# Side-chain edits in a minibinder for a spider Dscam-like protein

The target was a Down syndrome cell adhesion molecule-like protein from the spider Trichonephila clavata, and the sequence used may represent a single domain.

Target sequence: MAVSWFALSMILFTPSLSLNDVPQIGPFNFPGNIDVGMRASVQCAVMTGEPPFQFSWFKDGHKLADPHGISIGNFGDFISNLIISKVDANSNGNYTCKVSNSAGFDERSAVLSVKGVY

Its site combined strands with neighboring loops, presenting prolines, other hydrophobic side chains, exposed backbone and several charged groups to an 80-residue, three-helix minibinder.

Starting design: SWYERFFEIGAEVQEAGEPGYTPEERDEMMLEFFERVVPLLAEALERDPDDEEAQQTFALAVHSAEKYAERIERRRAAAQ

Predicted starting complex, target first:
Amino acid sequence: MAVSWFALSMILFTPSLSLNDVPQIGPFNFPGNIDVGMRASVQCAVMTGEPPFQFSWFKDGHKLADPHGISIGNFGDFISNLIISKVDANSNGNYTCKVSNSAGFDERSAVLSVKGVY
Amino acid sequence: SWYERFFEIGAEVQEAGEPGYTPEERDEMMLEFFERVVPLLAEALERDPDDEEAQQTFALAVHSAEKYAERIERRRAAAQ
């Protein structure tokens, strides 16, 4: 039994055994062709890893603490949504979701490019 | 594309959530999410079998649905 357990652990050891608990973020994209005045949203969904999860949002490397015109909704400890109800020139940028737990973290980024502004 | 429906499923699964739900309730919400995502991605792959992001997301969703189903079963067994 001990040898079988040890051998099973070594044979089934994947890079993810120590990473089974580390979050992995799913698809993370803004829809294309977003014009001024439209709604834009992006969902940060954890596909794997051990809950509970903590979410942090960044724009151009700066943490979004109290962003004007941006709503962040966290649902079920495994999904966080960033919603811009009406995009404008200030909405352009590189948005990052960081998800962490006691085992580690993952990050995904997406660029929002608003058409009709420079 | 399947992204919009993927996001809608996430929102729909979590609409019933209330602050302070238990780890057990979270596991059930996660299972429901992944079980609904699996057929969405299967359909997307029928239309575009070469969609690499759909391929990867499908594999993760199947894996996680199995993981949370097993976790829920283990918890129910332990509660006897």

The binder's first helix lay against target Pro27, Gln43, Met47, Phe75 and Ile79. The second reached target Met47, Pro51, Asp77 and Phe78, while the third met target Pro27 and followed the loop from Met47 to Glu50.

All structures and effects described here were predicted by a structural model and, though plausible, have not been verified by experiment. Each variant was compared with its parent, the best design up to that point.

## Gly10Ser

Replacing binder Gly10 with serine made predicted affinity fall. The glycine, in the first helix, had lightly touched target Gln43 and Ile79, whereas the variant could not be placed reliably on the target. Glycine has no side chain and may have allowed a close approach that even serine obstructed. Gly10 was retained.

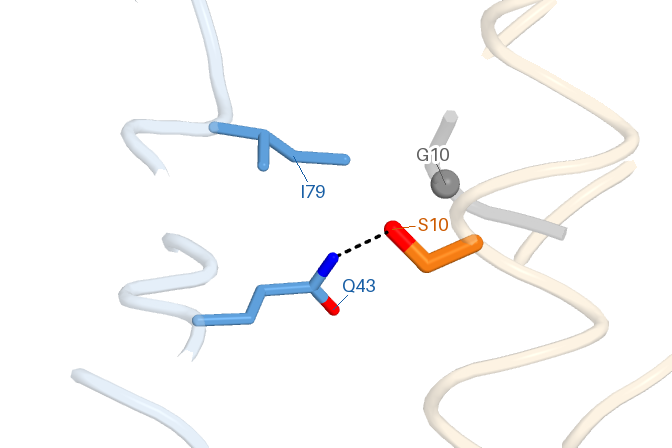
Gly10Ser near target Gln43 and Ile79, with the old residue in gray, the new side chain in orange and target residues in blue. Throughout, dashed lines are the polar contacts of just the one model drawn; the text counts only contacts that most of the models share.

## Arg26Ala

Predicted affinity was essentially unchanged when binder Arg26 became alanine. From the second helix, arginine had rested on target Pro51 and formed a salt bridge with Asp77; alanine only grazed target Gly76 and Asp77. Binder Tyr3 gained contact with target Pro27, so either that compensated or the bridge had contributed little. The edit was not kept.

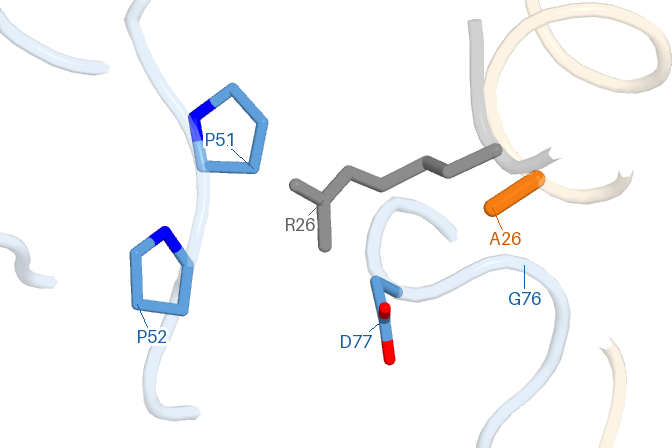
Arg26Ala with target Pro51, Pro52, Gly76 and Asp77.

## Tyr68Phe

With phenylalanine in place of binder Tyr68, predicted affinity fell. This third-helix tyrosine had brushed target Gly49 and Pro51, and phenylalanine kept only the light touch on Gly49. The hydroxyl may have suited the exposed backbone of this loop, although such marginal contacts gave no firm explanation. Tyrosine stayed.

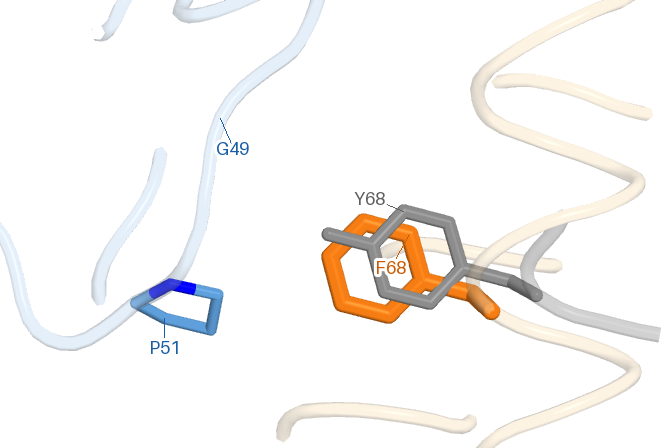
Tyr68Phe beside target Gly49 and Pro51.

## Glu53His

Changing binder Glu53 to histidine brought a large fall in predicted affinity. The glutamate, in the third helix, had packed against target Pro27, and the variant had no dependable bound arrangement. Losing a negative charge near target Arg108 was one plausible cause. The parent was retained.

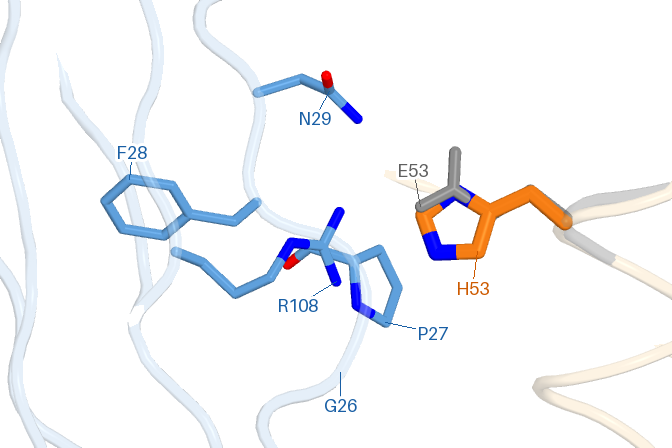
Glu53His laid onto the parent's pose, with target Gly26, Pro27, Phe28, Asn29 and Arg108.

## Tyr21Asn

Replacing binder Tyr21 with asparagine made predicted affinity rise. From the loop between the first two helices, tyrosine had lain against target Gly76 and hydrogen-bonded to its backbone. Asparagine made no persistent target contact, but binder Tyr3 gained packing against target Pro27. That same gain had accompanied Arg26Ala without benefit, so the contacts did not fully explain the rise. This variant became the parent.

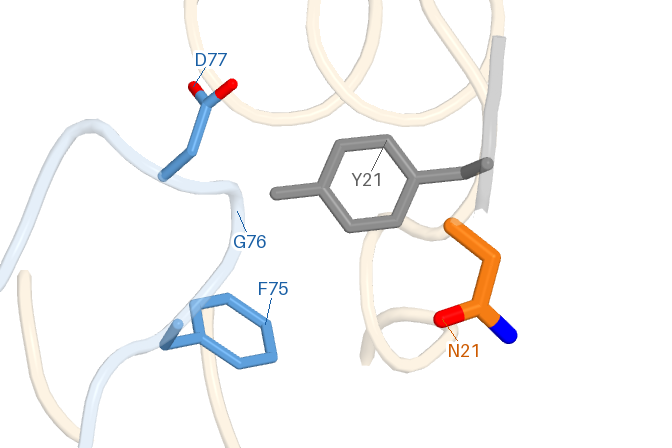
Tyr21Asn near target Phe75, Gly76 and Asp77.

## His63Arg

Predicted affinity fell sharply when binder His63 became arginine. The histidine, in the third helix, had just reached target Leu19 and Thr48. Arginine found no lasting partner, although binder Tyr68 gained a hydrogen bond to the backbone of target Gly49. These small changes did not account for so large a loss. His63 was kept.

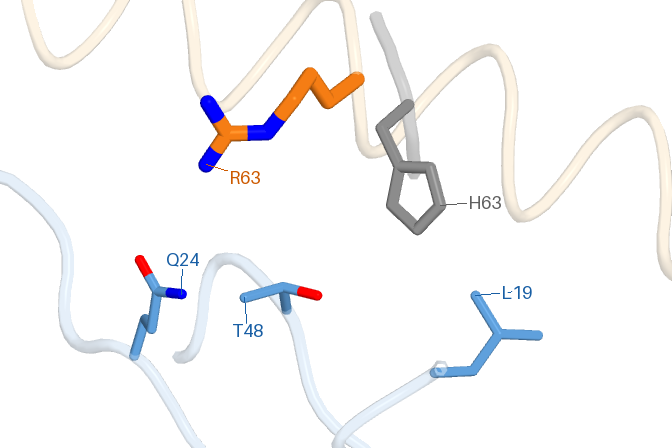
His63Arg with target Leu19, Gln24 and Thr48.

## Gln56Lys

With lysine in place of binder Gln56, predicted affinity rose. Both residues made only glancing contact with target Gln24 from the third helix. The added charge may have had a longer-range effect, but no new contact explained the gain. Lys56 was carried forward alongside Asn21.

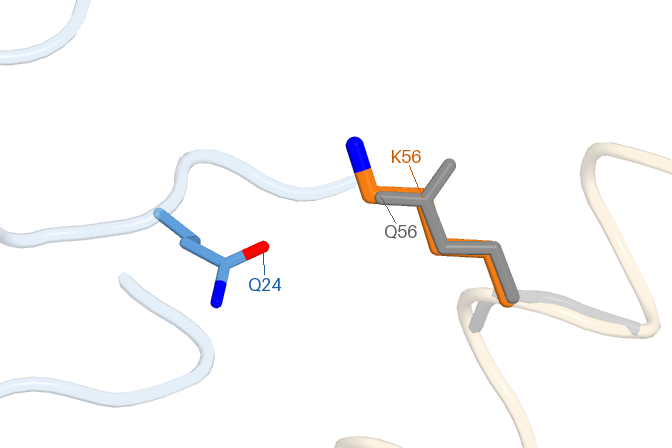
Gln56Lys beside target Gln24.

## Glu53Lys

Exchanging binder Glu53 for lysine caused predicted affinity to fall steeply. In this parent, glutamate both lay against target Pro27 and formed a salt bridge with Arg108; the variant could not be positioned with confidence. Charge reversal probably turned attraction into repulsion. Together with the histidine result, this suggested a preference for an acidic side chain, and Glu53 remained.

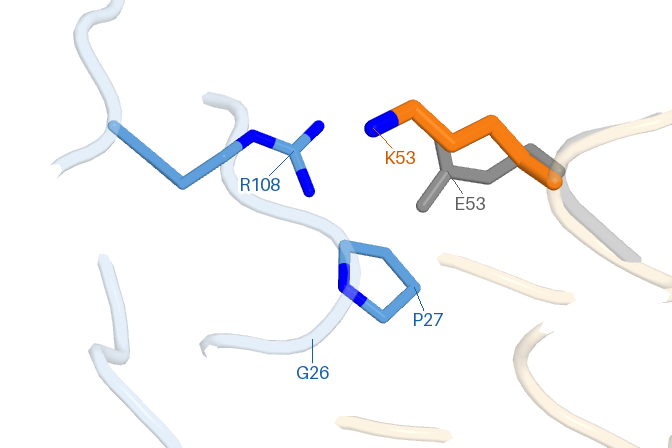
Glu53Lys laid onto the parent's pose, with target Gly26, Pro27 and Arg108.

## Phe6Ile

When binder Phe6 became isoleucine, predicted affinity fell far below the parent's. The aromatic ring had extended from the first helix to target Pro27 and Met47, and without it no reliable complex emerged. Isoleucine is also hydrophobic, but its shorter, branched shape probably could not cover both surfaces. The edit was discarded.

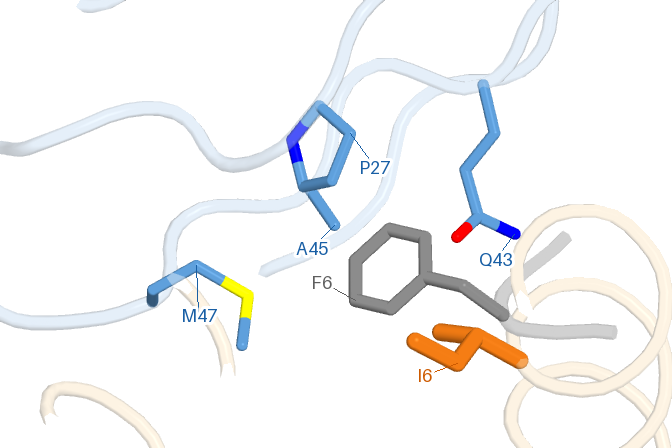
Phe6Ile among target Pro27, Gln43, Ala45 and Met47.

## Met30Arg

Predicted affinity rose when binder Met30, in the second helix, became arginine. Methionine had packed against target Phe78. Arginine preserved that contact, reached target Pro51 and formed a salt bridge with Asp77, its long chain and charged tip apparently suiting a nonpolar patch with an acidic edge. Binder Phe33 also gained contact with target Ile79, while binder Arg26 lost its packing against Asp77. Arg30 joined the parent.

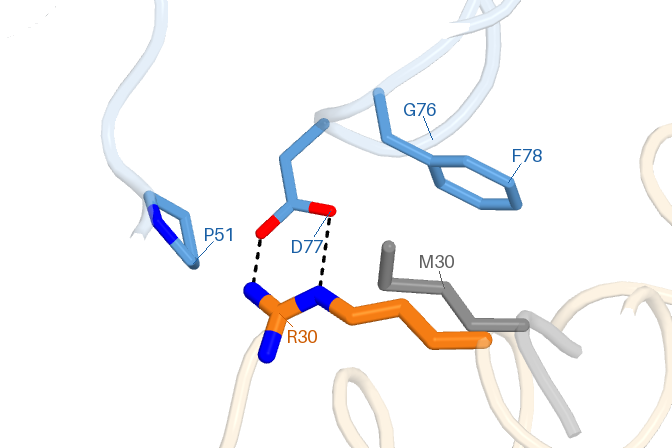
Met30Arg with target Pro51, Gly76, Asp77 and Phe78.

## Glu25Thr

Replacing binder Glu25 with threonine left predicted affinity about level. Neither residue consistently engaged the target from this second-helix position. Binder Thr57 lost its contact with target Pro27, at no evident net cost. The edit was not carried forward.

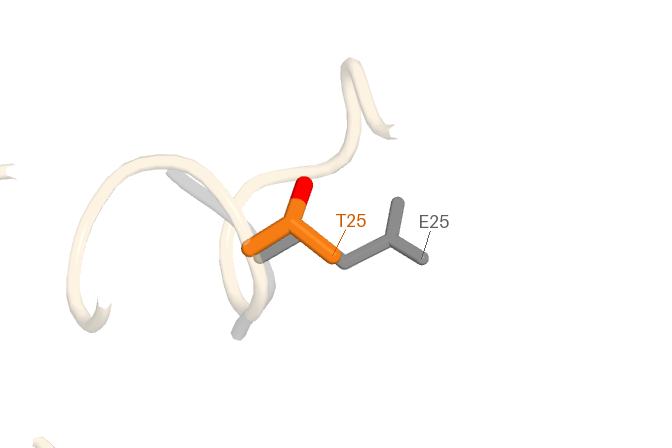
Glu25Thr with the parent laid onto the variant's pose and no target residue near enough to draw.

## Arg30Glu

With glutamate in place of binder Arg30, predicted affinity fell sharply. Arginine had engaged target Pro51, Asp77 and Phe78, whereas the variant's placement was uncertain. Repulsion between the new carboxylate and target Asp77 was a likely cause. The parent stood.

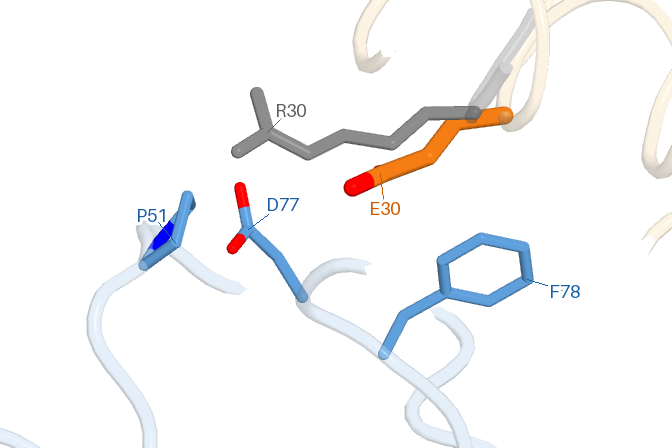
Arg30Glu near target Pro51, Asp77 and Phe78.

## Arg30His

Predicted affinity held roughly steady when binder Arg30 became histidine. The ring kept the packing against target Phe78 but lacked arginine's contact with Pro51 and its bridge to Asp77. Elsewhere, binder His63 gained contact with target Asn20, which may have compensated. The salt bridge therefore appeared dispensable in this variant, although Arg30 stayed in the parent.

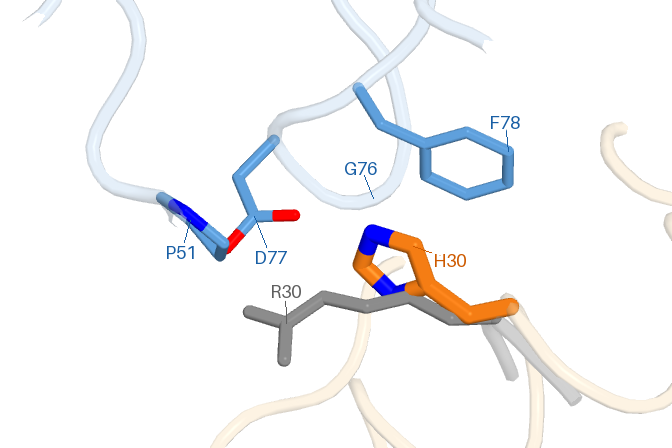
Arg30His with target Pro51, Gly76, Asp77 and Phe78.

## Arg30Leu

Changing binder Arg30 to leucine made predicted affinity fall. Like histidine, leucine kept only the contact with target Phe78, but this time binder Phe33 also lost its packing against target Ile79. Both leucine and methionine trailed arginine, suggesting that a polar hydrogen-bond donor suited this position better than a purely hydrophobic group. Arginine was retained.

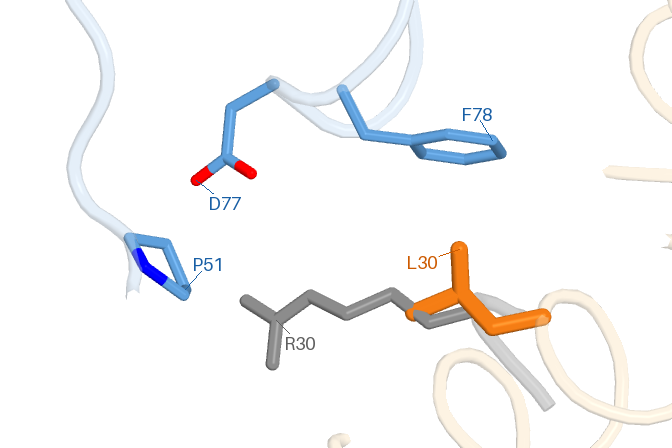
Arg30Leu beside target Pro51, Asp77 and Phe78.

## Ala11Val

Exchanging binder Ala11 for valine brought a rise in predicted affinity. At this first-helix position, both residues only skimmed target Gln43. The extra methyl groups may have filled a little space at the interface edge, but the contacts showed no clear cause. Val11 was carried forward.

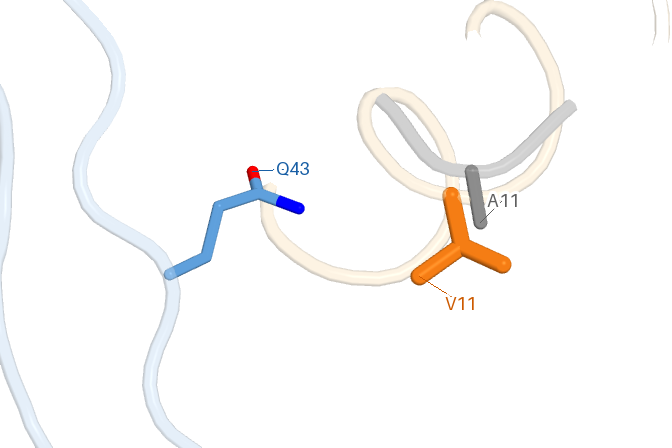
Ala11Val next to target Gln43.

## Arg30Glu revisited

When binder Arg30 became glutamate in the parent carrying Val11, predicted affinity again fell steeply. The binder adopted a different pose. In place of arginine's contacts with target Pro51, Asp77 and Phe78, glutamate lay against target Phe75 and hydrogen-bonded to the backbone of Gly76. The rearrangement was consistent with two acidic groups avoiding each other, and the edit was discarded.

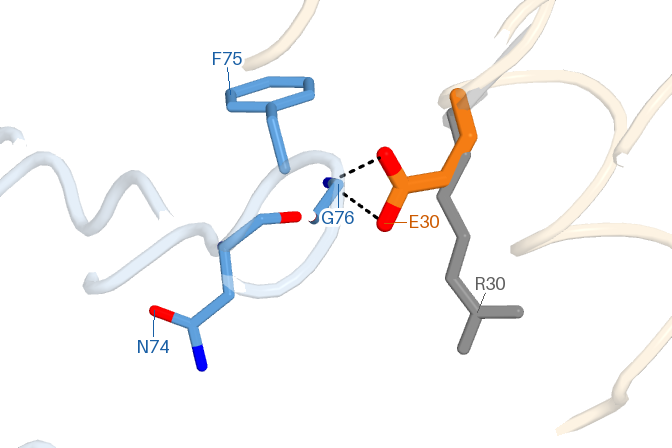
Arg30Glu with the parent laid onto the variant's pose, showing target Asn74, Phe75 and Gly76.

## Gly10Arg

Predicted affinity fell greatly when binder Gly10 became arginine. Glycine's light contacts with target Gln43 and Ile79 gave way to a hydrogen bond to the backbone of target Val46, and the binder shifted. Its Val11 gained contact with target Phe75, but its Tyr3 lost a hydrogen bond to the backbone of target Asn29 and packing against Pro31. Binder Phe7 also parted from target Ser41. As with serine, a side chain here probably kept the first helix from seating closely. Gly10 was retained.

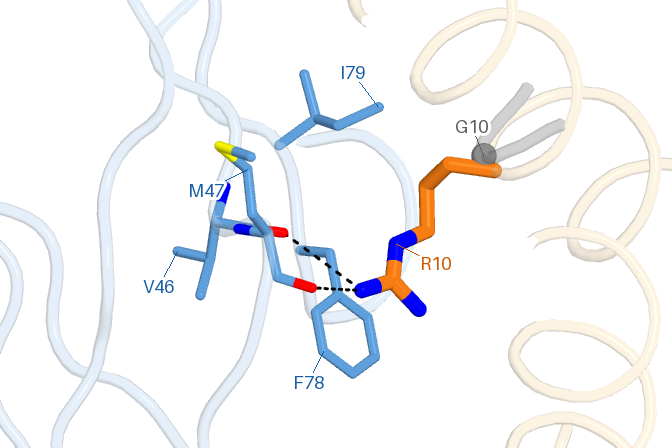
Gly10Arg with the parent laid onto the variant's pose, showing target Val46, Met47, Phe78 and Ile79.

## The final design

The best design combined Ala11Val, Tyr21Asn, Met30Arg and Gln56Lys. Its predicted affinity had risen far above that of the starting design, and its interface was modelled with confidence.

Final sequence: SWYERFFEIGVEVQEAGEPGNTPEERDEMRLEFFERVVPLLAEALERDPDDEEAQKTFALAVHSAEKYAERIERRRAAAQ

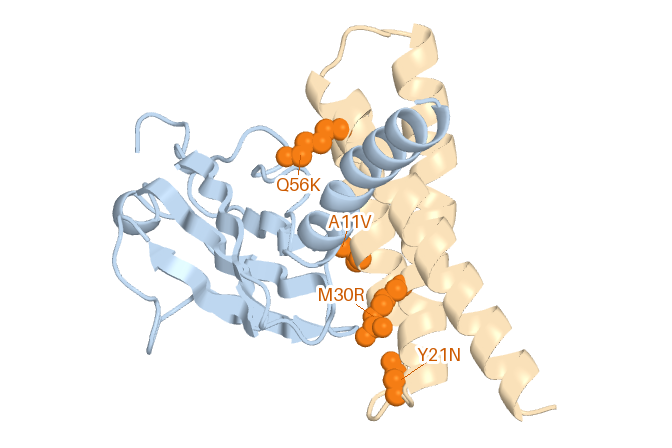
The final complex, with the target in pale blue, the binder in pale orange and the side chains that differ from the start as orange spheres.

## What the target wanted from a binder

The predictions favored a largely aromatic center. Binder Trp2, Tyr3 and Phe6 gathered around target Pro27, and binder Phe7 covered target Pro31 and the strand from Ser41 to Gln43. Binder Phe6, Phe34 and Leu60 surrounded target Met47, while binder Phe33 and Phe34 met target Phe78. Of these positions only Phe6 was edited, and isoleucine could not replace its ring.

Complementary polar groups bordered this center. The predictions favored glutamate at binder position 53, facing target Arg108, and arginine or histidine at binder position 30, near target Asp77 and Phe78. Binder Ser64 and Lys67 hydrogen-bonded to the target's loop backbone, and binder Lys67 and Arg71 paired with target Glu50, though no edit tested these roles. The binder's Val11, Asn21, Lys56, His63 and Tyr68 were each preferred to the one alternative examined, for reasons the contacts left unclear.

The predictions argued against adding a side chain at binder Gly10, removing the ring at position 6, giving up the negative charge at position 53, or placing arginine at position 63. At position 30, a purely hydrophobic residue lowered predicted affinity relative to arginine, and an acidic one lowered it much further.